Researcher: The target is bacterial ribonuclease HII: MPDTRANFPADMLVFENQAMLGGYKIIAGVDEAGRGPLAGPVVSAAVVLPENFDIPGINDSKKLSEKKRAALFPVIQSQAIAFGIGIADHGEIDRINILQASLLSMKRAVDDLGLIPDYLLIDGKFTIDSNIDQRPVIKGDTLSLSIAAASILAKVTRDRIMTDLDLQYPEYEFKRHKGYPTKAHKQAILTHGPCPIHRKSFKGVKDI

The starting nanobody, numbered sequentially along its chain: EVQLVESGGGLVQAGGSLRLSCVASGITSGLFGVAWYRQPPGNERDWVATIYYDYPLQADSVKGRFTVSRDNAKNTLYLQMNSLEPEDTATYYCWDRFNDIWGQGTLVTVSS

Structure prediction before any mutation:
């Protein structure tokens, strides 16, 4: 018989199950959105899922359309045991760099859960400043269901913040590119200069 | 069902302060994406402020004078308005963009 834990498309619980076999009971998946943009905050989410979690179509937030991610957001919030959001703004990014700001936002998301997990599954290759046992998972948003849920919450939250920042700084069209370095965004920076939420330490902003 | 109820409006002299409250019911995920808007007499509704967790956003016209905050335990969004000017006279609304729900509004009148 095939092993149902052998990475079939519907079973992204291998890392969560390994943690439970290791004696952990409250496992949080953690992911960030917004390391690459030239503007706005980095946003992280932490999610604790129930054992019988079943949301069809949840996978890597980058593969889902914006409409599909927005539809999954409230479903994840209602079905998760807990979730938390953490944010590091553009000023913090400029002061401590993007890697450290991302890790700080992840710590803030874990602190926002409203409960204390005993294990963290963190997308990427770094751990956060916490005494909680943790496992970095490279491409974890494609391998871990709790990280995939966190990636959706982080991405939707950040996209909505950028849509509101578009109201303040409409010259840059943040609602379309979310601050990423598209041709349109780079041209707007050349035409208008950087605005207050641009990451002044980033290439493409500091060189203008 | 989601409902939003604003309160705290009234008549105030220029330079004064008011604190508005927006109490939400039927929301289980907090006040995510709920924003303050205002409609001056005879004009369209203008965005005033939104708070995403601990990340506040404010329109330039009120920056430094208005502060948005939230208390998720009470499902309440606040707008602290200081140094009020006659141009701030408006009906103030909270809006849940994702459910497309507006409150009934609370009138703020700033006399010179």
């Amino acid at each position: 018989m095939p092993d149902t834990r052998a990475n079939f498309p519907a079973d992204m619980l291998v890392f969560e199950n390994q943690a439970m076999l290791g004696g952990y009971k409250i496992i949080a998946g953690v992911d960030e959105a917004g390391r690459g943009p030239l503007a706005g905050p980095v946003v992280s989410a932490a999610v604790v899922l129930p054992e019988n979690f079943d949301i069809p179509g949840i996978n890597d937030s980058k593969k889902l359309s914006e409409k599909k991610r927005a539809a999954l957001f409230p479903v994840i919030q209602s079905q998760a045991i807990a979730f938390g959001i953490g944010i590091a703004d553009h000023g913090e990014i400029d002061r401590i760099n993007i890697l450290q700001a991302s890790l700080l936002s992840m710590k803030r998301a874990v602190d926002d859960l409203g409960l204390i997990p005993d294990y963290l599954l963190i997308d990427g290759k770094f751990t956060i400043d916490s005494n909680i046992d943790q496992r970095p998972v490279i491409k974890g948003d494609t391998l871990s269901l709790s990280i995939a849920a966190a990636s959706i919450l982080a991405k939707v939250t950040r996209d909505r913040i950028m849509t509101d920042l578009d109201l303040q700084y409409p010259e840059y069209e943040f609602k379309r590119h979310k601050g990423y370095p598209t041709k349109a965004h780079k041209q707007a920076i050349l035409t208008h200069g950087p605005c207050p939420i641009h990451r002044k330490s980033f290439k493409g902003v500091k060189d203008i | 069902e989601v409902q939003l109820v604003e309160s705290g409006g009234g008549l105030v002299q220029a330079g004064g302060s008011l604190r508005l409250s927006c109490v939400a019911s039927g929301i289980t995920s907090g006040l995510f994406g709920v924003a303050w808007y205002r409609q001056p007499p005879g004009n369209e509704r203008d965005w005033v402020a939104t708070i995403y967790y601990d990340y506040p956003l404010q329109a330039d016209s009120v920056k430094g004078r208005f502060t948005v905050s939230r208390d998720n335990a009470k499902n309440t969004l606040y707008l602290q308005m200081n140094s009020l000017e006659p141009e701030d006279t408006a009906t103030y609304y909270c809006w849940d963009r994702f459910n497309d729900i507006w409150g009934q509004g609370t009138l703020v009148t700033v006399s010179s």

Modeller: All structures and binding effects here are computed, not measured.

Researcher: Give a verdict on S29→F in CDR1: tighter, looser or the same binding?

Modeller: Looser, by prediction, so the starting design remains the baseline. Serine rests against the target's Q77, whereas phenylalanine finds no stable partner. The ring may be too bulky here, and new contacts from the binder's T50 and Y52 don't compensate.

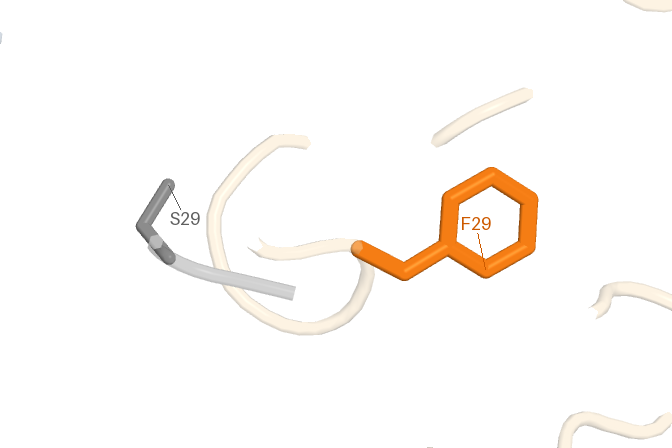
S29→F, with the old binder overlaid on the new pose and no target residue near enough to draw; close-ups show old side chains gray, new ones orange and target residues blue. Dashes in these pictures mark polar contacts in a single prediction; the text counts only contacts that most of the models share.

Researcher: Gain, loss or no change from N99→R in CDR3?

Modeller: Essentially no predicted change, so it isn't kept. Asparagine has no lasting target contact, and arginine only grazes the target's Q77, which suggests a peripheral position.

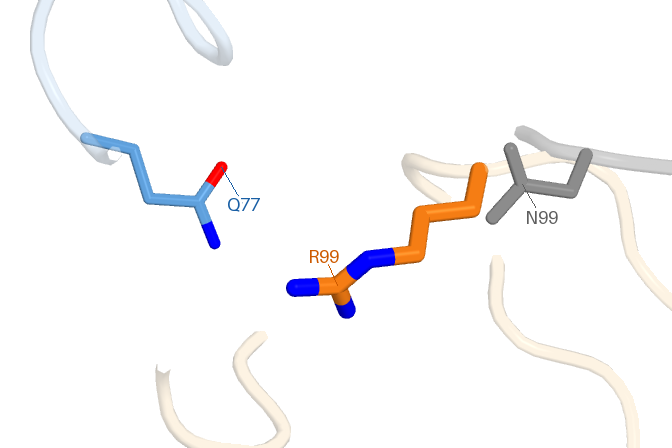
N99→R beside target Q77.

Researcher: Suppose Y55→H were present in CDR2. Would this become a poorer binder?

Modeller: Yes, a far poorer one in the predictions. Tyrosine lies against the target's P41, I87, D89 and I161, a mostly nonpolar patch. With histidine, no reliable pose emerges; its smaller, more polar ring probably covers that patch badly.

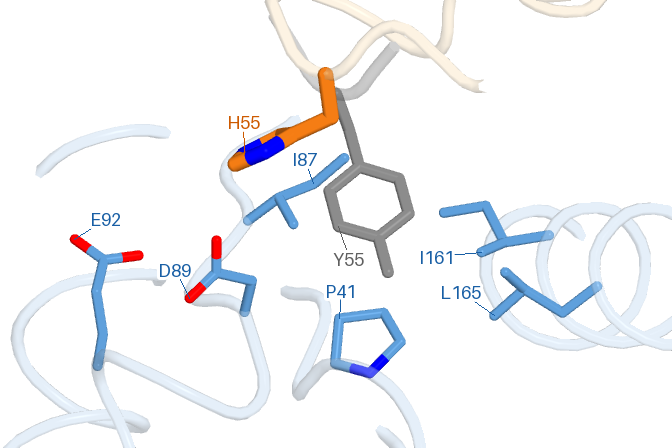
Y55→H with target P41, I87, D89 and I161.

Researcher: Would the CDR2 variant T50→D be a stronger or weaker candidate?

Modeller: Much weaker, the predictions suggest. Threonine just brushes the target's D164, and the aspartate variant can't be placed with confidence. Repulsion between neighbouring carboxylates is a plausible cause.

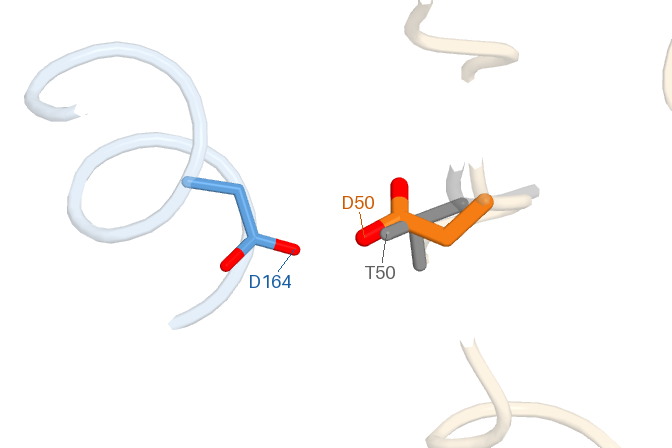
T50→D laid onto the earlier pose, beside target D164.

Researcher: How does binding shift, if at all, with G30→K in CDR1?

Modeller: The predicted shift is upward, and this becomes the baseline. Glycine has no steady contact. Lysine packs against the target's F83 and D112, hydrogen-bonds to their backbones and forms a salt bridge with D112. Its long, positively tipped side chain seems well matched to this acidic spot. The binder's Y52 also gains a hydrogen bond to the backbone of target R160.

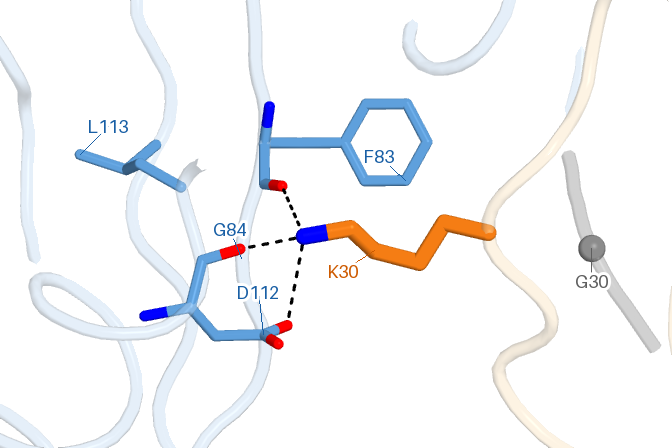
G30→K with target F83 and D112.

Researcher: Does the CDR2 variant L57→E bind less or more avidly than the baseline?

Modeller: Far less avidly, as modelled, so leucine stays. It sits against the target's D164 and L165, while glutamate retains only L165, and the binder's Y52 loses its backbone bond. Putting negative charge in place of a nonpolar side chain is probably costly so near D164.

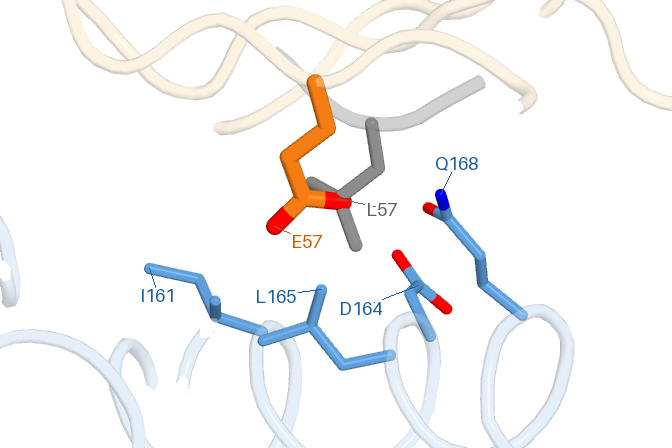
L57→E with target D164 and L165.

Researcher: Tighter, looser or the same with Y53→F in CDR2?

Modeller: About the same computed binding, and tyrosine stays. Both rings lean on the target's D112, and phenylalanine also touches I85. The hydroxyl appears dispensable in this baseline.

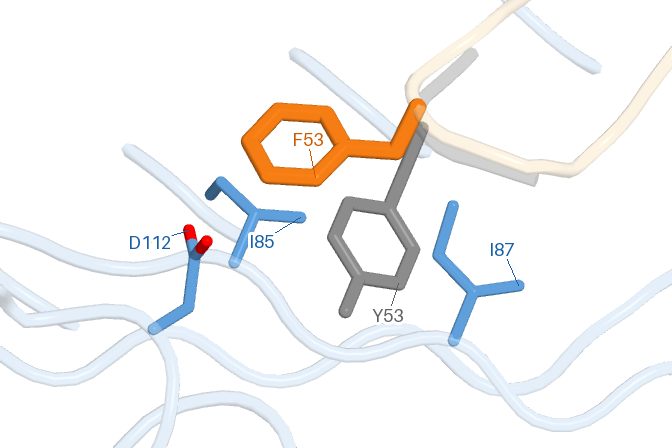
Y53→F with target I85, I87 and D112.

Researcher: Is Q58→H, also in CDR2, a gain, a loss or no change?

Modeller: No real change is predicted, so it isn't adopted. Either residue hydrogen-bonds to the target's Q168 through its own backbone, which likely explains why the side chain matters little.

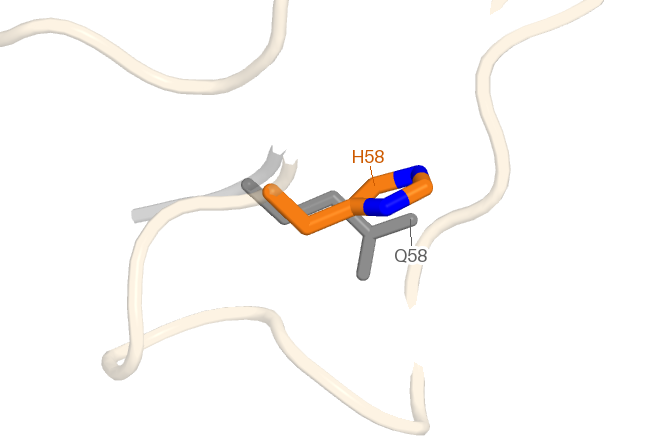
Q58→H, with no target residue near enough to draw.

Researcher: Would R97→D in CDR3 make a poorer binder?

Modeller: Yes, a poorer one is expected, so arginine stays. It forms a salt bridge with the target's D164 and a backbone hydrogen bond to R160, despite sharing R160's charge. Aspartate loses both and only skims R160, and the binder's Y52 loses its backbone bond too. An acid near D164 may be the trouble.

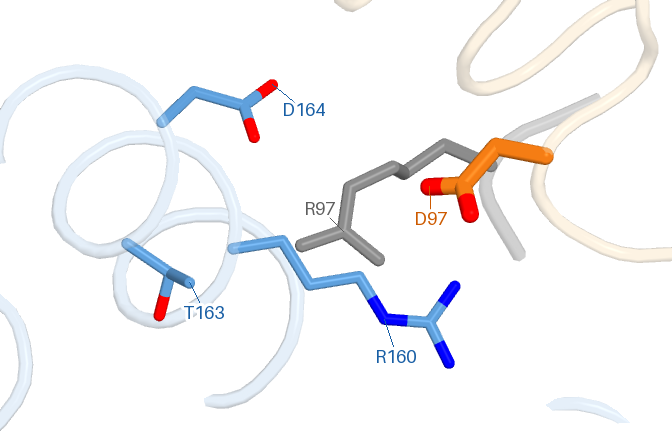
R97→D with target R160, T163 and D164.

Researcher: Is Y55→N a stronger or weaker candidate?

Modeller: Far weaker, going by the predictions. Of tyrosine's target partners, asparagine keeps D89 but loses the nonpolar P41, I87 and I161. The binder's F32 also shifts from target F73 and F83 to I87 and T157. A short amide seems unable to fill the ring's place.

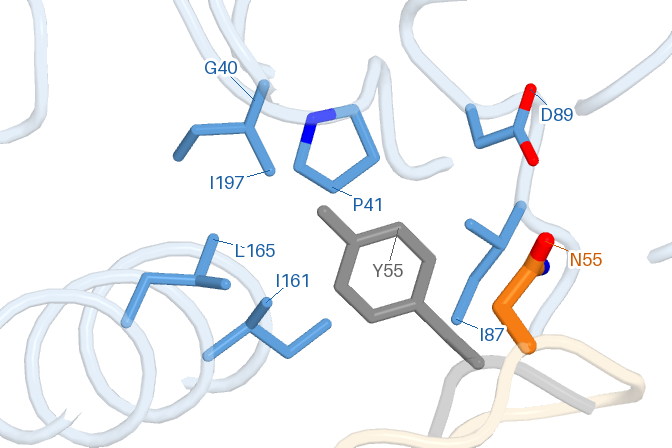
Y55→N with target P41, I87, D89 and I161.

Researcher: Which way, if any, does K30→E shift binding?

Modeller: Downward, as computed, so lysine stays. Its salt bridge to the target's D112 and its hydrogen bonds disappear, leaving glutamate faintly touching F83. That supports the idea that positive charge suits this site.

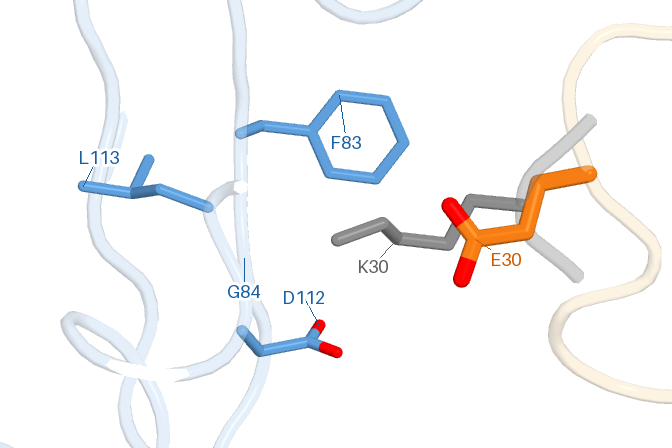
K30→E with target F83 and D112.

Researcher: Does R97→N bind less or more avidly than the baseline?

Modeller: About equally avidly in this prediction, and the baseline stands. Asparagine hydrogen-bonds to the target's R160, giving up the D164 salt bridge but also removing the like charge beside R160. Those effects may cancel. Since aspartate fares worse, avoiding an acid seems to matter more than keeping the bridge.

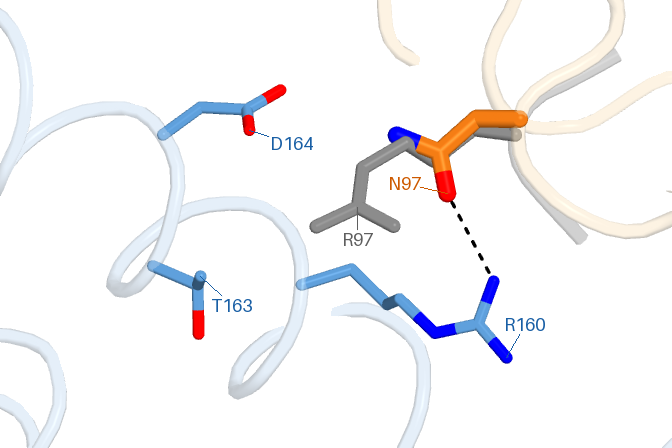
R97→N with target R160, T163 and D164.

Researcher: What's the verdict on Y52→N in CDR2?

Modeller: Much looser predicted binding. Tyrosine lies along the target's R160, I161 and D164, hydrogen-bonding to D164 and the R160 backbone. The asparagine variant yields no trustworthy pose, presumably because it lacks both the ring's surface and its reach.

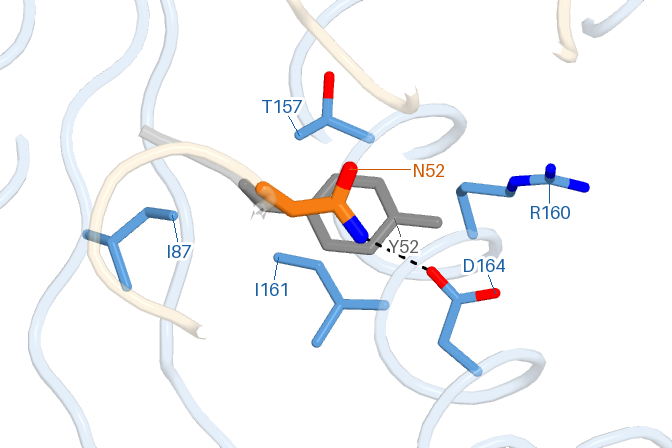
Y52→N with target R160, I161 and D164.

Researcher: Gain, loss or no change from F98→D in CDR3?

Modeller: Little or no computed change, so phenylalanine stays. Its packing against the target's F73, V156, T157 and R160 gives way to a salt bridge with R160, while the binder's F32 and Y53 rearrange their contacts. The charge pair may offset the lost packing.

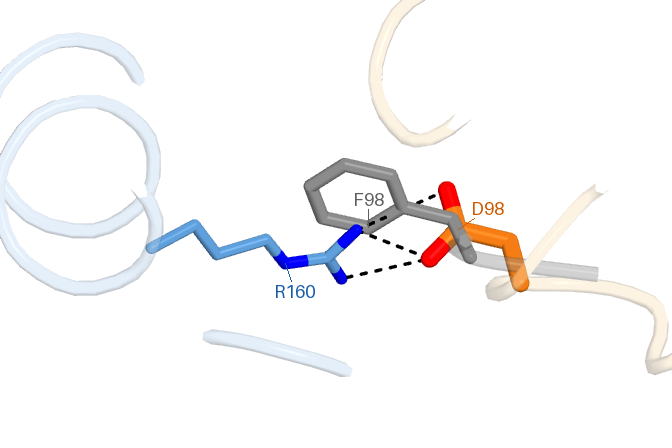
F98→D beside target R160, with the old binder overlaid on the new pose.

Researcher: Suppose Y55→L were present. Would the binder be poorer?

Modeller: Yes, predicted poorer, though less severely than with histidine or asparagine. Leucine keeps the target's I161 but loses P41, I87 and D89. Nonpolar character seems to help, yet only tyrosine, of those tried, spans the patch.

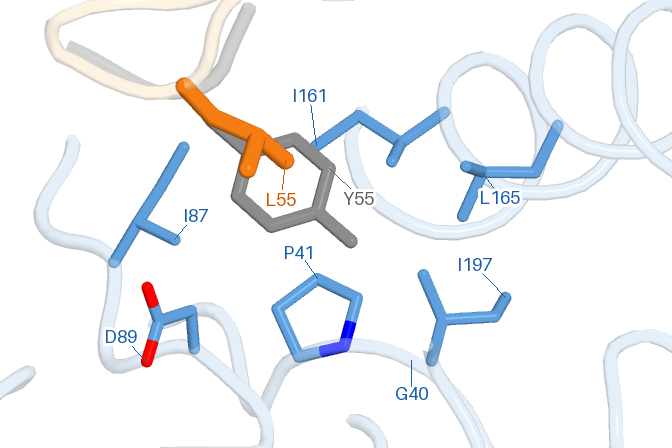
Y55→L with target P41, I87, D89 and I161.

Researcher: Would T28→L in CDR1 make a stronger or weaker candidate?

Modeller: Weaker, the predictions indicate, so it is dropped. Threonine has no persistent contact, while leucine settles against the target's Q77. The contacts don't explain the decline.

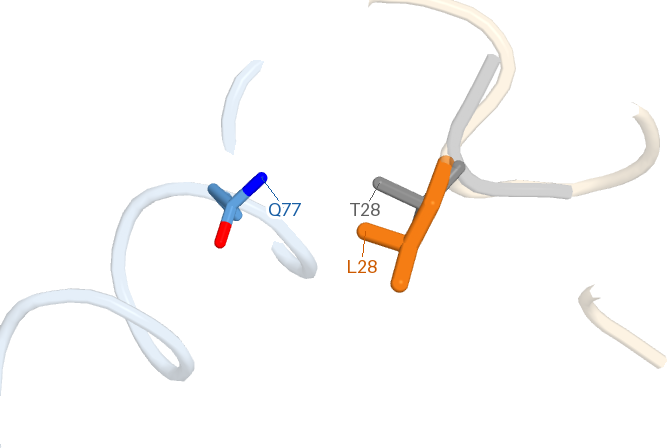
T28→L beside target Q77.

Researcher: How does binding shift, if at all, with F32→V in CDR1?

Modeller: Upward, by prediction, making this the new baseline. Phenylalanine touches the target's F73, F83 and I85; valine keeps F83 and I85, and the binder's R97 gains packing against target R160. A smaller nonpolar side chain may let the surfaces settle together, though the contacts alone don't establish that.

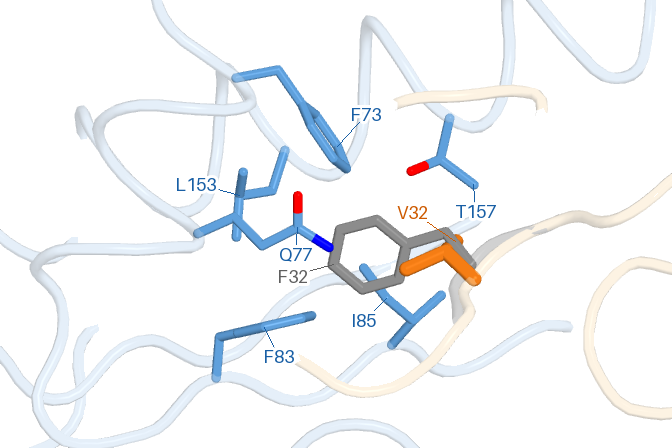
F32→V with target F73, F83 and I85.

Researcher: On this baseline, does N99→R bind less or more avidly?

Modeller: About equally avidly, as modelled, so asparagine stays. It glances off the target's P74 and Q77, and arginine only off Q77. The position still looks peripheral.

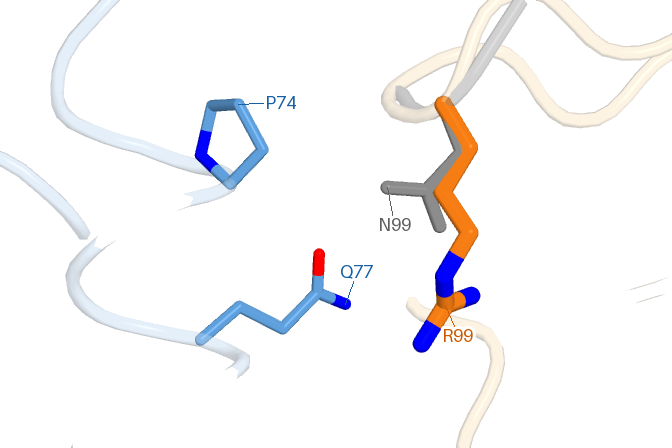
N99→R with target P74 and Q77.

Researcher: Which design is best overall?

Modeller: G30→K + F32→V, predicted to bind far better than the start, with a confidently modelled interface: EVQLVESGGGLVQAGGSLRLSCVASGITSKLVGVAWYRQPPGNERDWVATIYYDYPLQADSVKGRFTVSRDNAKNTLYLQMNSLEPEDTATYYCWDRFNDIWGQGTLVTVSS

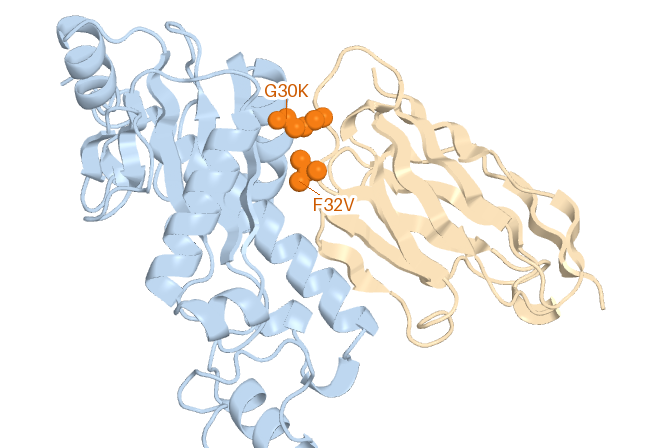
The final complex, with the target pale blue, the binder pale orange and the substituted side chains as orange spheres.

Researcher: What does this target want from a binder?

Modeller: The predictions favor CDR2 tyrosines as anchors: Y52 against target R160, I161 and D164, and Y55 across target P41, I87, D89 and I161. Nearby, they favor nonpolar L57 against target L165. In CDR1 they prefer lysine at 30, facing target D112, and compact valine at 32, on target F83 and I85. Binder positions 53, 58, 98 and 99 tolerate the substitutions tried, and 97 accepts arginine or asparagine.

They disfavor smaller replacements for either anchor, bulkier nonpolar residues at 28 and 29, and acids at binder position 30, near target D112, or at 50, 57 and 97, near target D164.